Engineer: The target is a DUF6036 domain-containing protein from an Actinomycetes bacterium, and the sequence may be one domain of it.
Target sequence: MDLFERNDVERLIKLLAIKLDEAGVVGTVSIVGGAAISLQYVHDRDSTTDIDALFPQSQAVRSVIEEISKSENLPKDWINDAVTAYVPFEVSNMWLDLFSIGEVTVRVASAELLLAMKLRADRGLRDRDDIYNLLVICGCKSILEVEEIYEKFHHQEVMDGRTRQVVKEMMATLRREDK
Starting binder sequence: SLADLSPEEQRRRFLRNLAGFAEEFDALIEAAAKDPGENAPQYAAHFEKLTSDFDEFVSAYKALQ

Co-folded model of the target and the binder:
């Protein structure tokens, strides 16, 4: 059933882009969180019924989101921007463009941004599978590289000591390559 | 933690992260300047967050003194 949840996310995001274009919206939908992992980086599936994203703040956009909620029988917050406060405004390698329909661009967070966000929000407690997979995708070879990624997106702080220790344990597992 | 790093490493991270703030402030100013302008509350919120993060950054390094 994980495949259907991924397919639903992909279908809904394409529908959103189509409807936004039809409404004359010019702008970008930027997907983060579990939905971004599912869309771009996937093997292991977590189910999610809401999509964390950044999108233009206009009545046209809100109306399209509500229209899709009604037509698809989804909660009003099936896509929401609650994450806006936790995403840096602009740093290099932050986004990967997926597709465009008219003047609407859809993009997902880079693996590095997703890793940095997970490391800060989860403190290494719940999202270990996501963090492990993102470490592999980012090609991290040392704790120093992980700290560099973290501080790239969270300039104000260093990684918490507990989270750092969890990451070190994951890195040790990754380095246990067949010999 | 910051306090566990050598003074040389503390200085290196300070300069690197300061450069990151400068780049993000520049990007935000550029984006705000290009936008024709009903989004001022959104840009103000981004500046507020970035300023708060910068204050936290400065405070962490001052605490090492």
């Amino acid at each position: 059933m994980d495949l259907f949840e991924r397919n639903d996310v992909e279908r809904l995001i394409k529908l959103l882009a189509i409807k936004l274009d039809e409404a004359g919206v010019v702008g970008t939908v930027s997907i983060v969180g579990g939905a971004a992992i599912s869309l771009q980086y996937v093997h292991d599936r977590d189910s999610t019924t809401d999509i964390d994203a950044l999108f233009p703040q206009s009545q046209a956009v809100r109306s399209v989101i509500e229209e899709i909620s009604k037509s698809e029988n989804l909660p009003k917050d099936w896509i929401n921007d609650a994450v806006t406060a936790y995403v840096p405004f602009e740093v290099s390698n932050m986004w990967l463009d997926l597709f465009s329909i008219g003047e609407v661009t859809v993009r997902v967070a880079s693996a590095e941004l997703l890793l940095a966000m997970k490391l800060r929000a989860d403190r290494g407690l719940r999202d270990r599978d996501d963090i492990y997979n993102l470490l592999v995708i980012c090609g991290c070879k040392s704790i120093l590289e992980v700290e560099e990624i973290y501080e790239k997106f969270h300039h104000q702080e260093v990684m918490d000591g507990r989270t750092r220790q969890v990451v070190k344990e994951m890195m040790a597992t990754l380095r246990r390559e067949d010999k | 933690s910051l306090a566990d790093l050598s003074p040389e490493e503390q200085r290196r991270r300070f300069l690197r992260n300061l450069a990151g703030f400068a780049e993000e402030f520049d990007a935000l100013i550029e984006a705000a300047a290009k936008d024709p302008g009903e989004n001022a509350p959104q840009y103000a919120a981004h500046f507020e967050k970035l300023t708060s993060d910068f204050d936290e950054f400065v405070s962490a390094y001052k605490a090492l003194q």

Analyst: All structures and binding outcomes discussed here are computed by a model, not measured in a laboratory.

Engineer: The first variant is R13→K + K49→Q. In the binder's first helix, R13 forms salt bridges with target E147 and E151. In its second helix, K49 rests against target A85. Would this pair likely compromise the binder's hold on the target?

Analyst: Yes, the predicted hold is badly compromised, and the parent sequence stays as it was. The model settles on no dependable placement for the variant, so there are no new contacts to read. Lysine keeps the positive charge at 13 but has a smaller charged group than arginine, which may matter between two acids. The pair can't show how much K49→Q contributes.

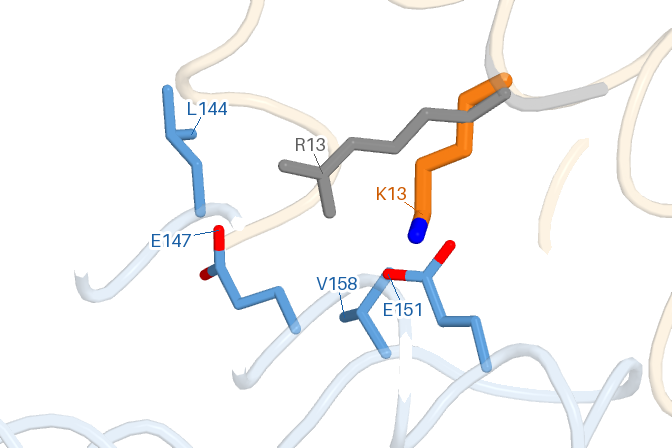
Binder mutation R13→K, laid onto the parent's pose, with target residues L144, E147, E151 and V158; the old side chain is gray, the new one orange and the target's residues blue. The close-ups each come from a single predicted structure, whose polar contacts are dashed; the discussion ignores those that don't recur across predictions.

Engineer: Next is F21→T + H46→R. F21, in the first helix, lies against target H155 and Q156; H46, in the second, lies against target F89. After both mutations, does the binder bind more or less avidly?

Analyst: Much less avidly, according to the prediction, so neither mutation is carried forward. Again the modelled pose can't be trusted, and the contacts of T21 and R46 remain unknown. Threonine is smaller than phenylalanine and has no ring, so lost packing at 21 is a possible cause. The result doesn't separate the two mutations.

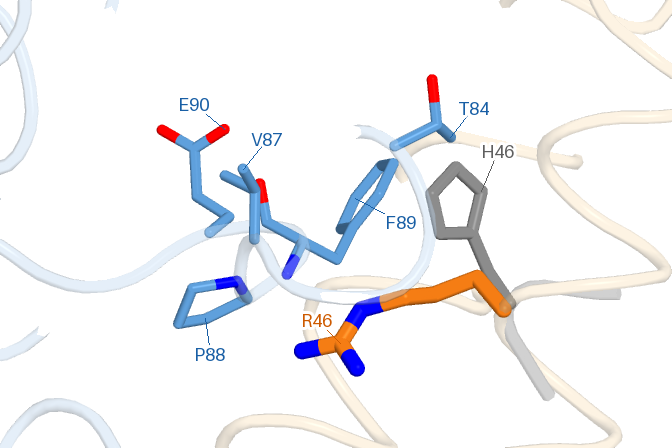
Binder mutation H46→R, laid onto the parent's pose, with target residues T84, V87, P88, F89 and E90.

Engineer: Take F21→T alone, then. The same phenylalanine leaves its place against target H155 and Q156. Does it help or hurt?

Analyst: It hurts, and the predicted loss is again large. The parent sequence is unchanged. With no reliable pose there are no replacement contacts to describe, but this variant does isolate the position: F21→T is enough by itself to spoil the prediction. The likely reason is that threonine is too small to replace the aromatic ring.

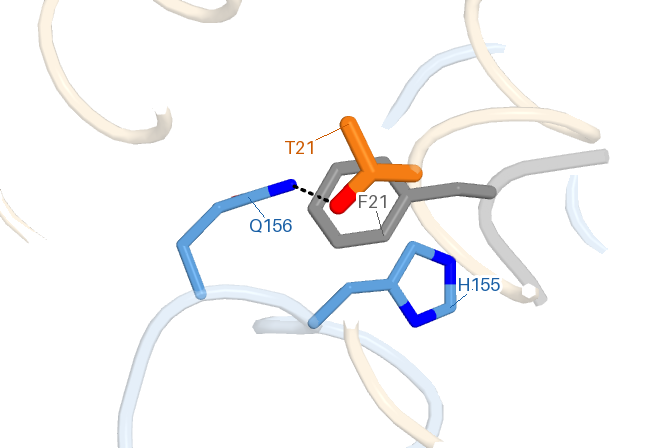
Binder mutation F21→T, with target residues H155 and Q156.

Engineer: Now S1→G + H46→R. S1 sits in the loop before the first helix and has no steady contact with the target. H46 is the second-helix residue beside target F89. True or false: compared with the parent sequence, this changes binding very little.

Analyst: False; predicted binding deteriorates sharply, and the parent sequence stands. The model gives no firm placement for either new residue. Since S1 had little to lose, suspicion falls on H46→R, where a charged side chain replaces a smaller one next to an aromatic ring. That is only an inference, because the mutations came together.

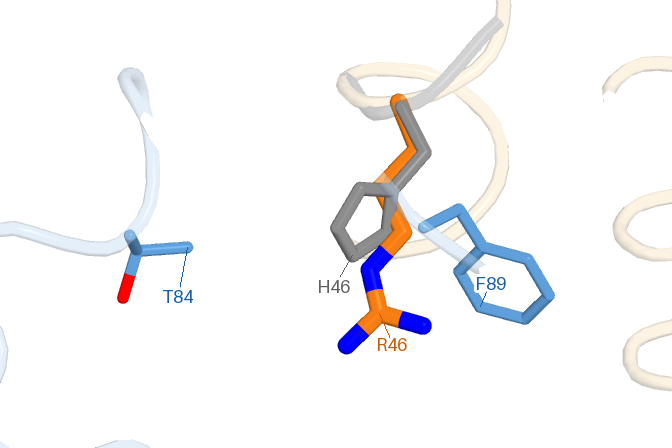
Binder mutation H46→R, laid onto the parent's pose, with target residues T84 and F89.

Engineer: The next variant is A27→R + K49→Q. A27, in the first helix, touches target E90, and K49 touches target A85 from the second helix. Would the variant outcompete the parent sequence for the target?

Analyst: No, it would plausibly lose by a wide margin, so the parent sequence is kept. No trustworthy pose emerges. On charge alone, arginine near the acidic E90 looks reasonable, so the contacts don't explain this result. Nor can the blame be divided between the two positions.

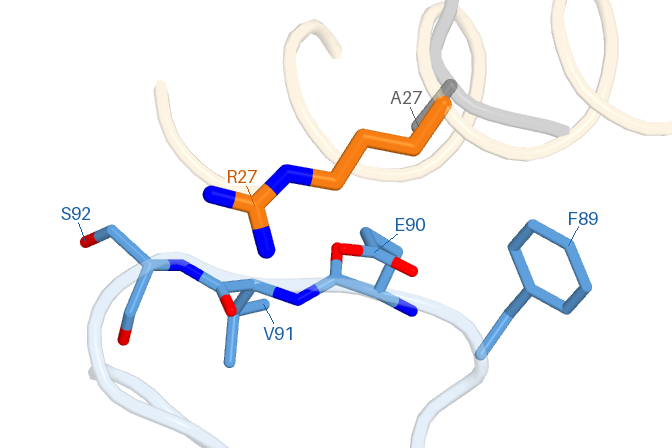
Binder mutation A27→R, laid onto the parent's pose, with target residues F89, E90, V91 and S92.

Engineer: What about A27→S + F57→L? A27 is the small residue by target E90. F57, near the end of the second helix, lies against target Q156. Would the pair likely compromise the hold?

Analyst: Yes, severely, by the model's estimate. Neither mutation is kept, and the new side chains can't be placed with confidence. A27→S is a small change in size, whereas F57→L removes an aromatic ring. The second may therefore matter more, but this variant can't prove it.

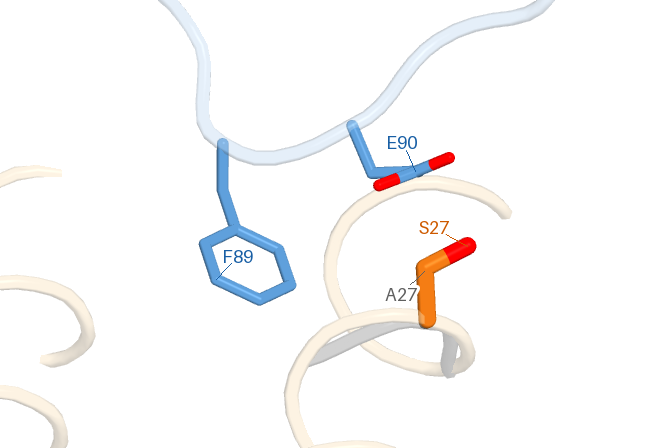
Binder mutation A27→S, laid onto the parent's pose, with target residues F89 and E90.

Engineer: Now R13→K by itself. The arginine bridges target E147 and E151. After the mutation, does the binder bind more or less avidly?

Analyst: Far less avidly, it is predicted, and the parent sequence remains. The model again finds no convincing pose. What this adds is isolation: in this sequence, R13→K alone is enough for a large loss. Positive charge by itself apparently doesn't suffice here, perhaps because lysine's smaller charged group serves two acids less well.

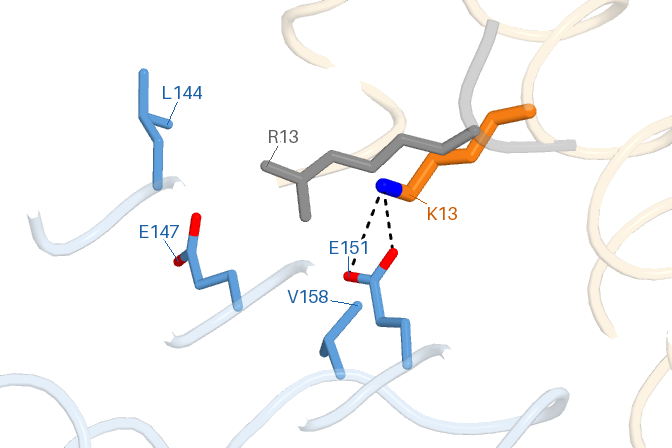
Binder mutation R13→K, with target residues L144, E147, E151 and V158.

Engineer: And R13→H, at the same place, facing the same two target glutamates? Does it help or hurt?

Analyst: It hurts, with another large predicted drop, and R13 stays. The contacts of H13 can't be read from so uncertain a model. Histidine is shorter than arginine and often uncharged near neutral pH, so it probably makes a weaker partner for E147 and E151.

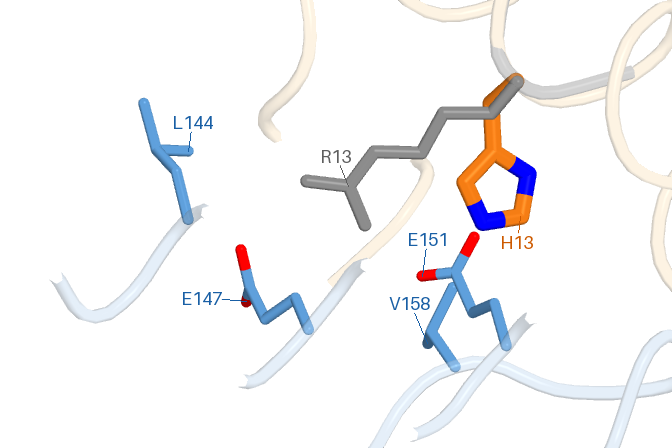
Binder mutation R13→H, laid onto the parent's pose, with target residues L144, E147, E151 and V158.

Engineer: The next variant is Y43→W + F57→T, both in the second helix. Y43 rests against target F89, and F57 against target Q156. True or false: this changes binding to the target very little.

Analyst: False; binding is expected to deteriorate greatly, so the parent sequence is retained. Neither W43 nor T57 gets a dependable position. Y43→W keeps an aromatic ring, while F57→T swaps one for a small, partly polar side chain. That makes F57→T the likelier problem, though the pair leaves it unproven.

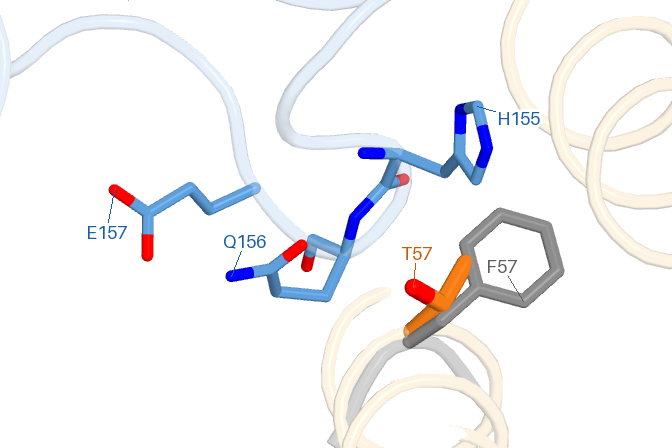
Binder mutation F57→T, laid onto the parent's pose, with target residues H155, Q156 and E157.

Engineer: Then R16→L + Y43→F. R16, one turn along the first helix from R13, forms salt bridges with target E148 and E151. Y43 is the tyrosine beside target F89. Would this variant outcompete the parent sequence?

Analyst: No, plausibly it would lose heavily, and neither mutation is adopted. The computed pose is too uncertain to show what L16 or F43 touches. Leucine has no charge with which to answer two acids, which probably hurts. Y43→F is milder, but its share can't be separated.

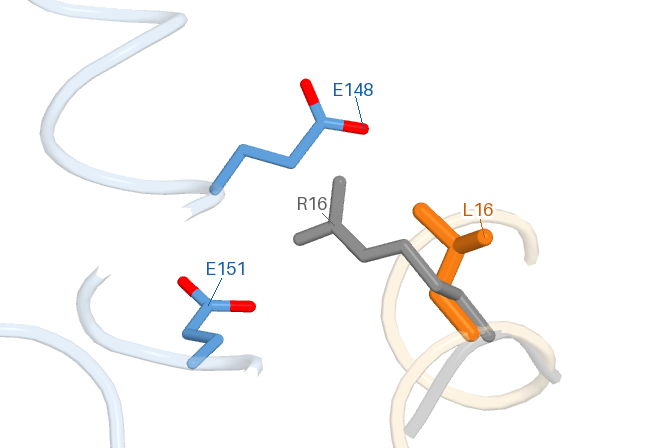
Binder mutation R16→L, laid onto the parent's pose, with target residues E148 and E151.

Engineer: Consider R13→N + D53→Q. R13 holds target E147 and E151 from the first helix; D53, in the second, lies against target Q156. Would the pair likely compromise the hold?

Analyst: Yes, the model expects a large loss, and the parent sequence carries on unchanged. No contacts can be assigned to N13 or Q53. Asparagine is short and neutral, so the salt bridges at 13 would be gone, a likely contributor. What D53→Q does remains open.

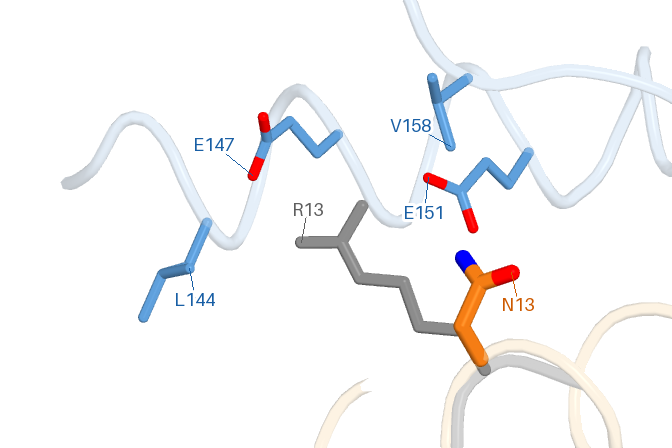
Binder mutation R13→N, laid onto the parent's pose, with target residues L144, E147, E151 and V158.

Engineer: Now S1→G + L5→Y, both in the loop leading into the first helix. Neither S1 nor L5 has a steady contact with the target. After the two mutations, does the binder bind more or less avidly?

Analyst: More avidly, it is predicted, by a plain margin. Both mutations are carried forward, so the parent sequence now has G1 and Y5. In the model, Y5 hydrogen-bonds to target E147 and lies against V158, while G1 only grazes V158. Tyrosine is both aromatic and polar, which suits an acid next to a nonpolar residue. Y5 has the clearer contacts, but the pair doesn't isolate its effect.

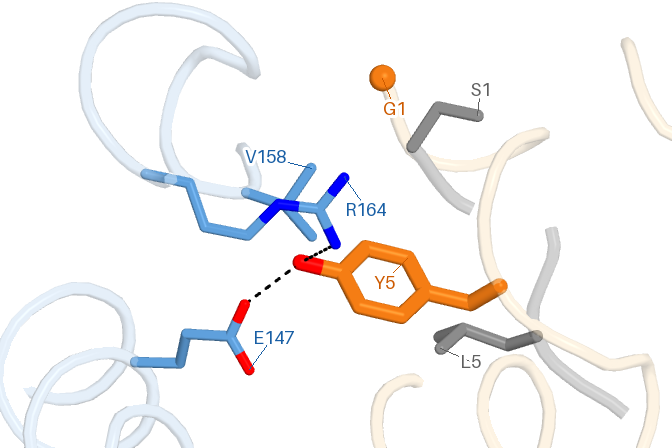
Binder mutations L5→Y and S1→G, with target residues E147, V158 and R164.

Engineer: On that new parent, try F21→H. F21 still rests against target H155 and Q156. Does the mutation help or hurt?

Analyst: It helps; predicted binding plainly improves, and H21 joins the parent sequence. H21 now hydrogen-bonds to Q156. Nearby, the N17 side chain stops bonding to E151 and to the backbone of H155, and bonds to the backbone of E157 instead. G1 gains a backbone-to-backbone hydrogen bond with M159. Histidine keeps an aromatic ring and adds polarity, a likely advantage beside a glutamine.

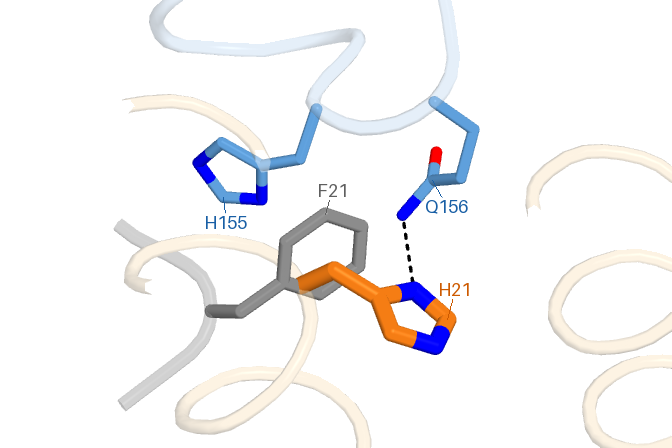
Binder mutation F21→H, with target residues H155 and Q156.

Engineer: Next, A27→R + H46→R. A27 now touches target F89 and E90 from the first helix. H46 lies against target T84, A85 and F89 from the second. True or false: this changes binding very little.

Analyst: False; binding is predicted to improve plainly, and both arginines enter the parent sequence. R27 still rests against F89 and E90, and its side chain adds a hydrogen bond to the backbone of E90. R46 keeps T84 and F89, gives up A85, and bonds to the backbone of V87. Elsewhere, N39 bonds to the backbone of Q57, Q42 trades its bond with Q57 for one with D81, and Y43 moves off F89. Arginine's length and polarity probably let it stay against F89 while reaching polar groups. Each mutation sat in a losing pair on the starting sequence, so the benefit may depend on the surrounding sequence, and neither gets sole credit.

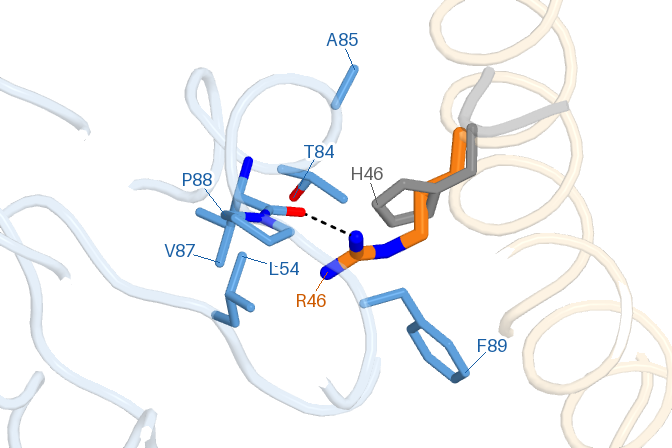
Binder mutation H46→R, with target residues L54, T84, A85, V87, P88 and F89.

Engineer: Now L2→V + F57→I. L2, in the opening loop, lies against target V158. F57, in the second helix, now covers target Q156, E157 and V158. Would this variant outcompete the parent sequence?

Analyst: No, plausibly it would lose badly, and both original residues stay. The model can no longer place the binder reliably. Both replacements remain nonpolar, but valine is smaller than leucine and isoleucine lacks phenylalanine's ring. Reduced packing is thus a plausible cause, with the two contributions unresolved.

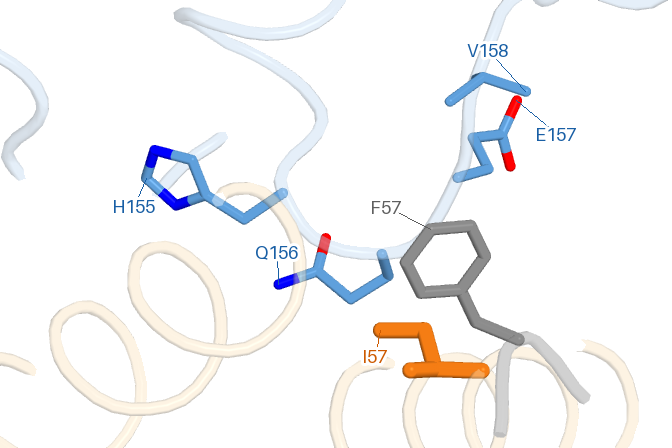
Binder mutation F57→I, laid onto the parent's pose, with target residues H155, Q156, E157 and V158.

Engineer: Return to position 21 with H21→T. The histidine hydrogen-bonds to target Q156. Would losing it likely compromise the hold?

Analyst: Yes, and the predicted loss is large, so H21 is kept. Yet T21 still hydrogen-bonds to Q156 and also rests against it. The visible losses are next door: E24 gives up its contacts with F89 and its hydrogen bond to H155. N17 regains the backbone of H155 and Y43 returns to F89, without rescuing the prediction. Threonine's small size and missing ring are the likely reason; one hydrogen bond isn't enough.

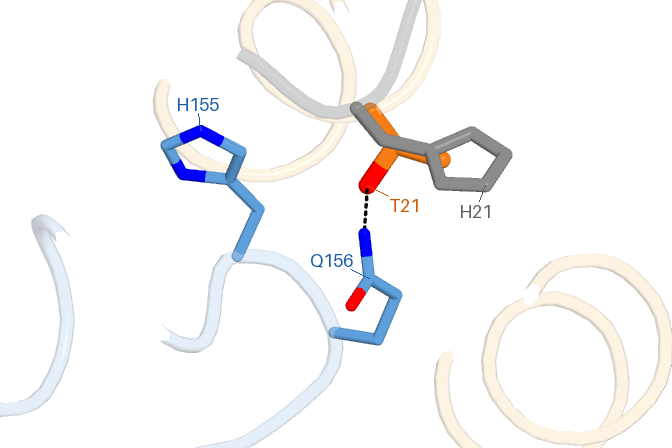
Binder mutation H21→T, with target residues H155 and Q156.

Engineer: Last, R13→K on the current parent. R13 forms salt bridges with target E147 and E151 and also rests against V158. After the mutation, does the binder bind more or less avidly?

Analyst: Apparently neither; predicted binding looks about unchanged, and the parent sequence keeps R13. K13 holds its salt bridge with E151 and stays against V158, but loses E147. Y5 also moves off V158, while N17 gains a bond to the backbone of H155. The retained positive charge probably helps. The same mutation was very costly in the starting sequence, so tolerance here seems to depend on the rest of the binder.

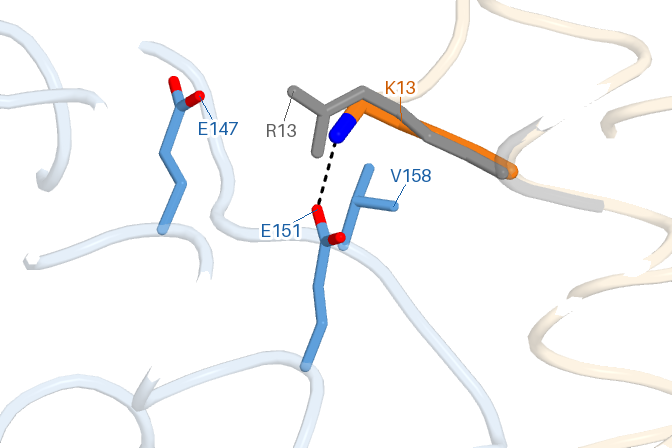
Binder mutation R13→K, with target residues E147, E151 and V158.

Engineer: So which sequence finishes best?

Analyst: The one carrying S1→G, L5→Y, F21→H, A27→R and H46→R. It is predicted to bind far better than the starting design, with a confidently modelled interface.
Final binder sequence: GLADYSPEEQRRRFLRNLAGHAEEFDRLIEAAAKDPGENAPQYAARFEKLTSDFDEFVSAYKALQ

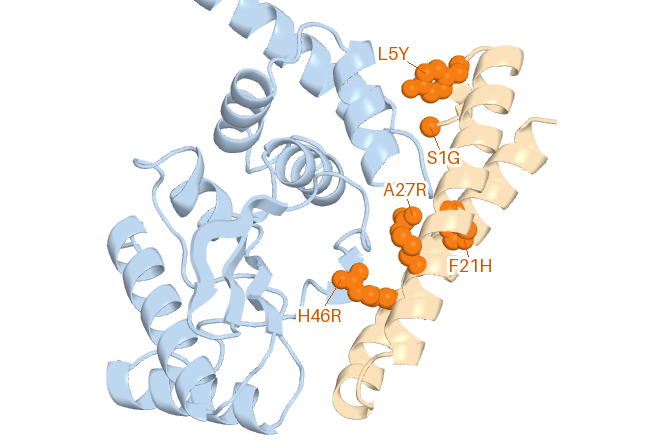
The whole final complex, with the target pale blue, the binder pale orange, and the side chains that differ from the start shown as orange spheres.

Engineer: What does this target want from a binder?

Analyst: The predictions favor positive charge at binder positions 13 and 16, facing target E147, E148 and E151. Arginine is the safer choice at 13: histidine fails alone, asparagine fails in a pair, and lysine is tolerated only in the later sequence. At 16, the evidence against leucine comes from a pair.

Position 21 favors an aromatic side chain, and histidine, which is also polar, does better than phenylalanine beside target Q156. Threonine fails in both sequences. Position 57 seems to want its phenylalanine against Q156, E157 and V158; leucine, threonine and isoleucine all sit in losing variants, though always with a partner mutation.

Tyrosine at 5 looks useful for reaching E147 and V158, with the caveat that it arrived with G1. Arginines at 27 and 46 look good together around target F89, where they also reach the backbone of E90 and V87, but only in the improved sequence.

The things to avoid are removing charge opposite the glutamates, shrinking the aromatic residues near Q156, and assuming that a mutation keeps its effect when the rest of the binder changes.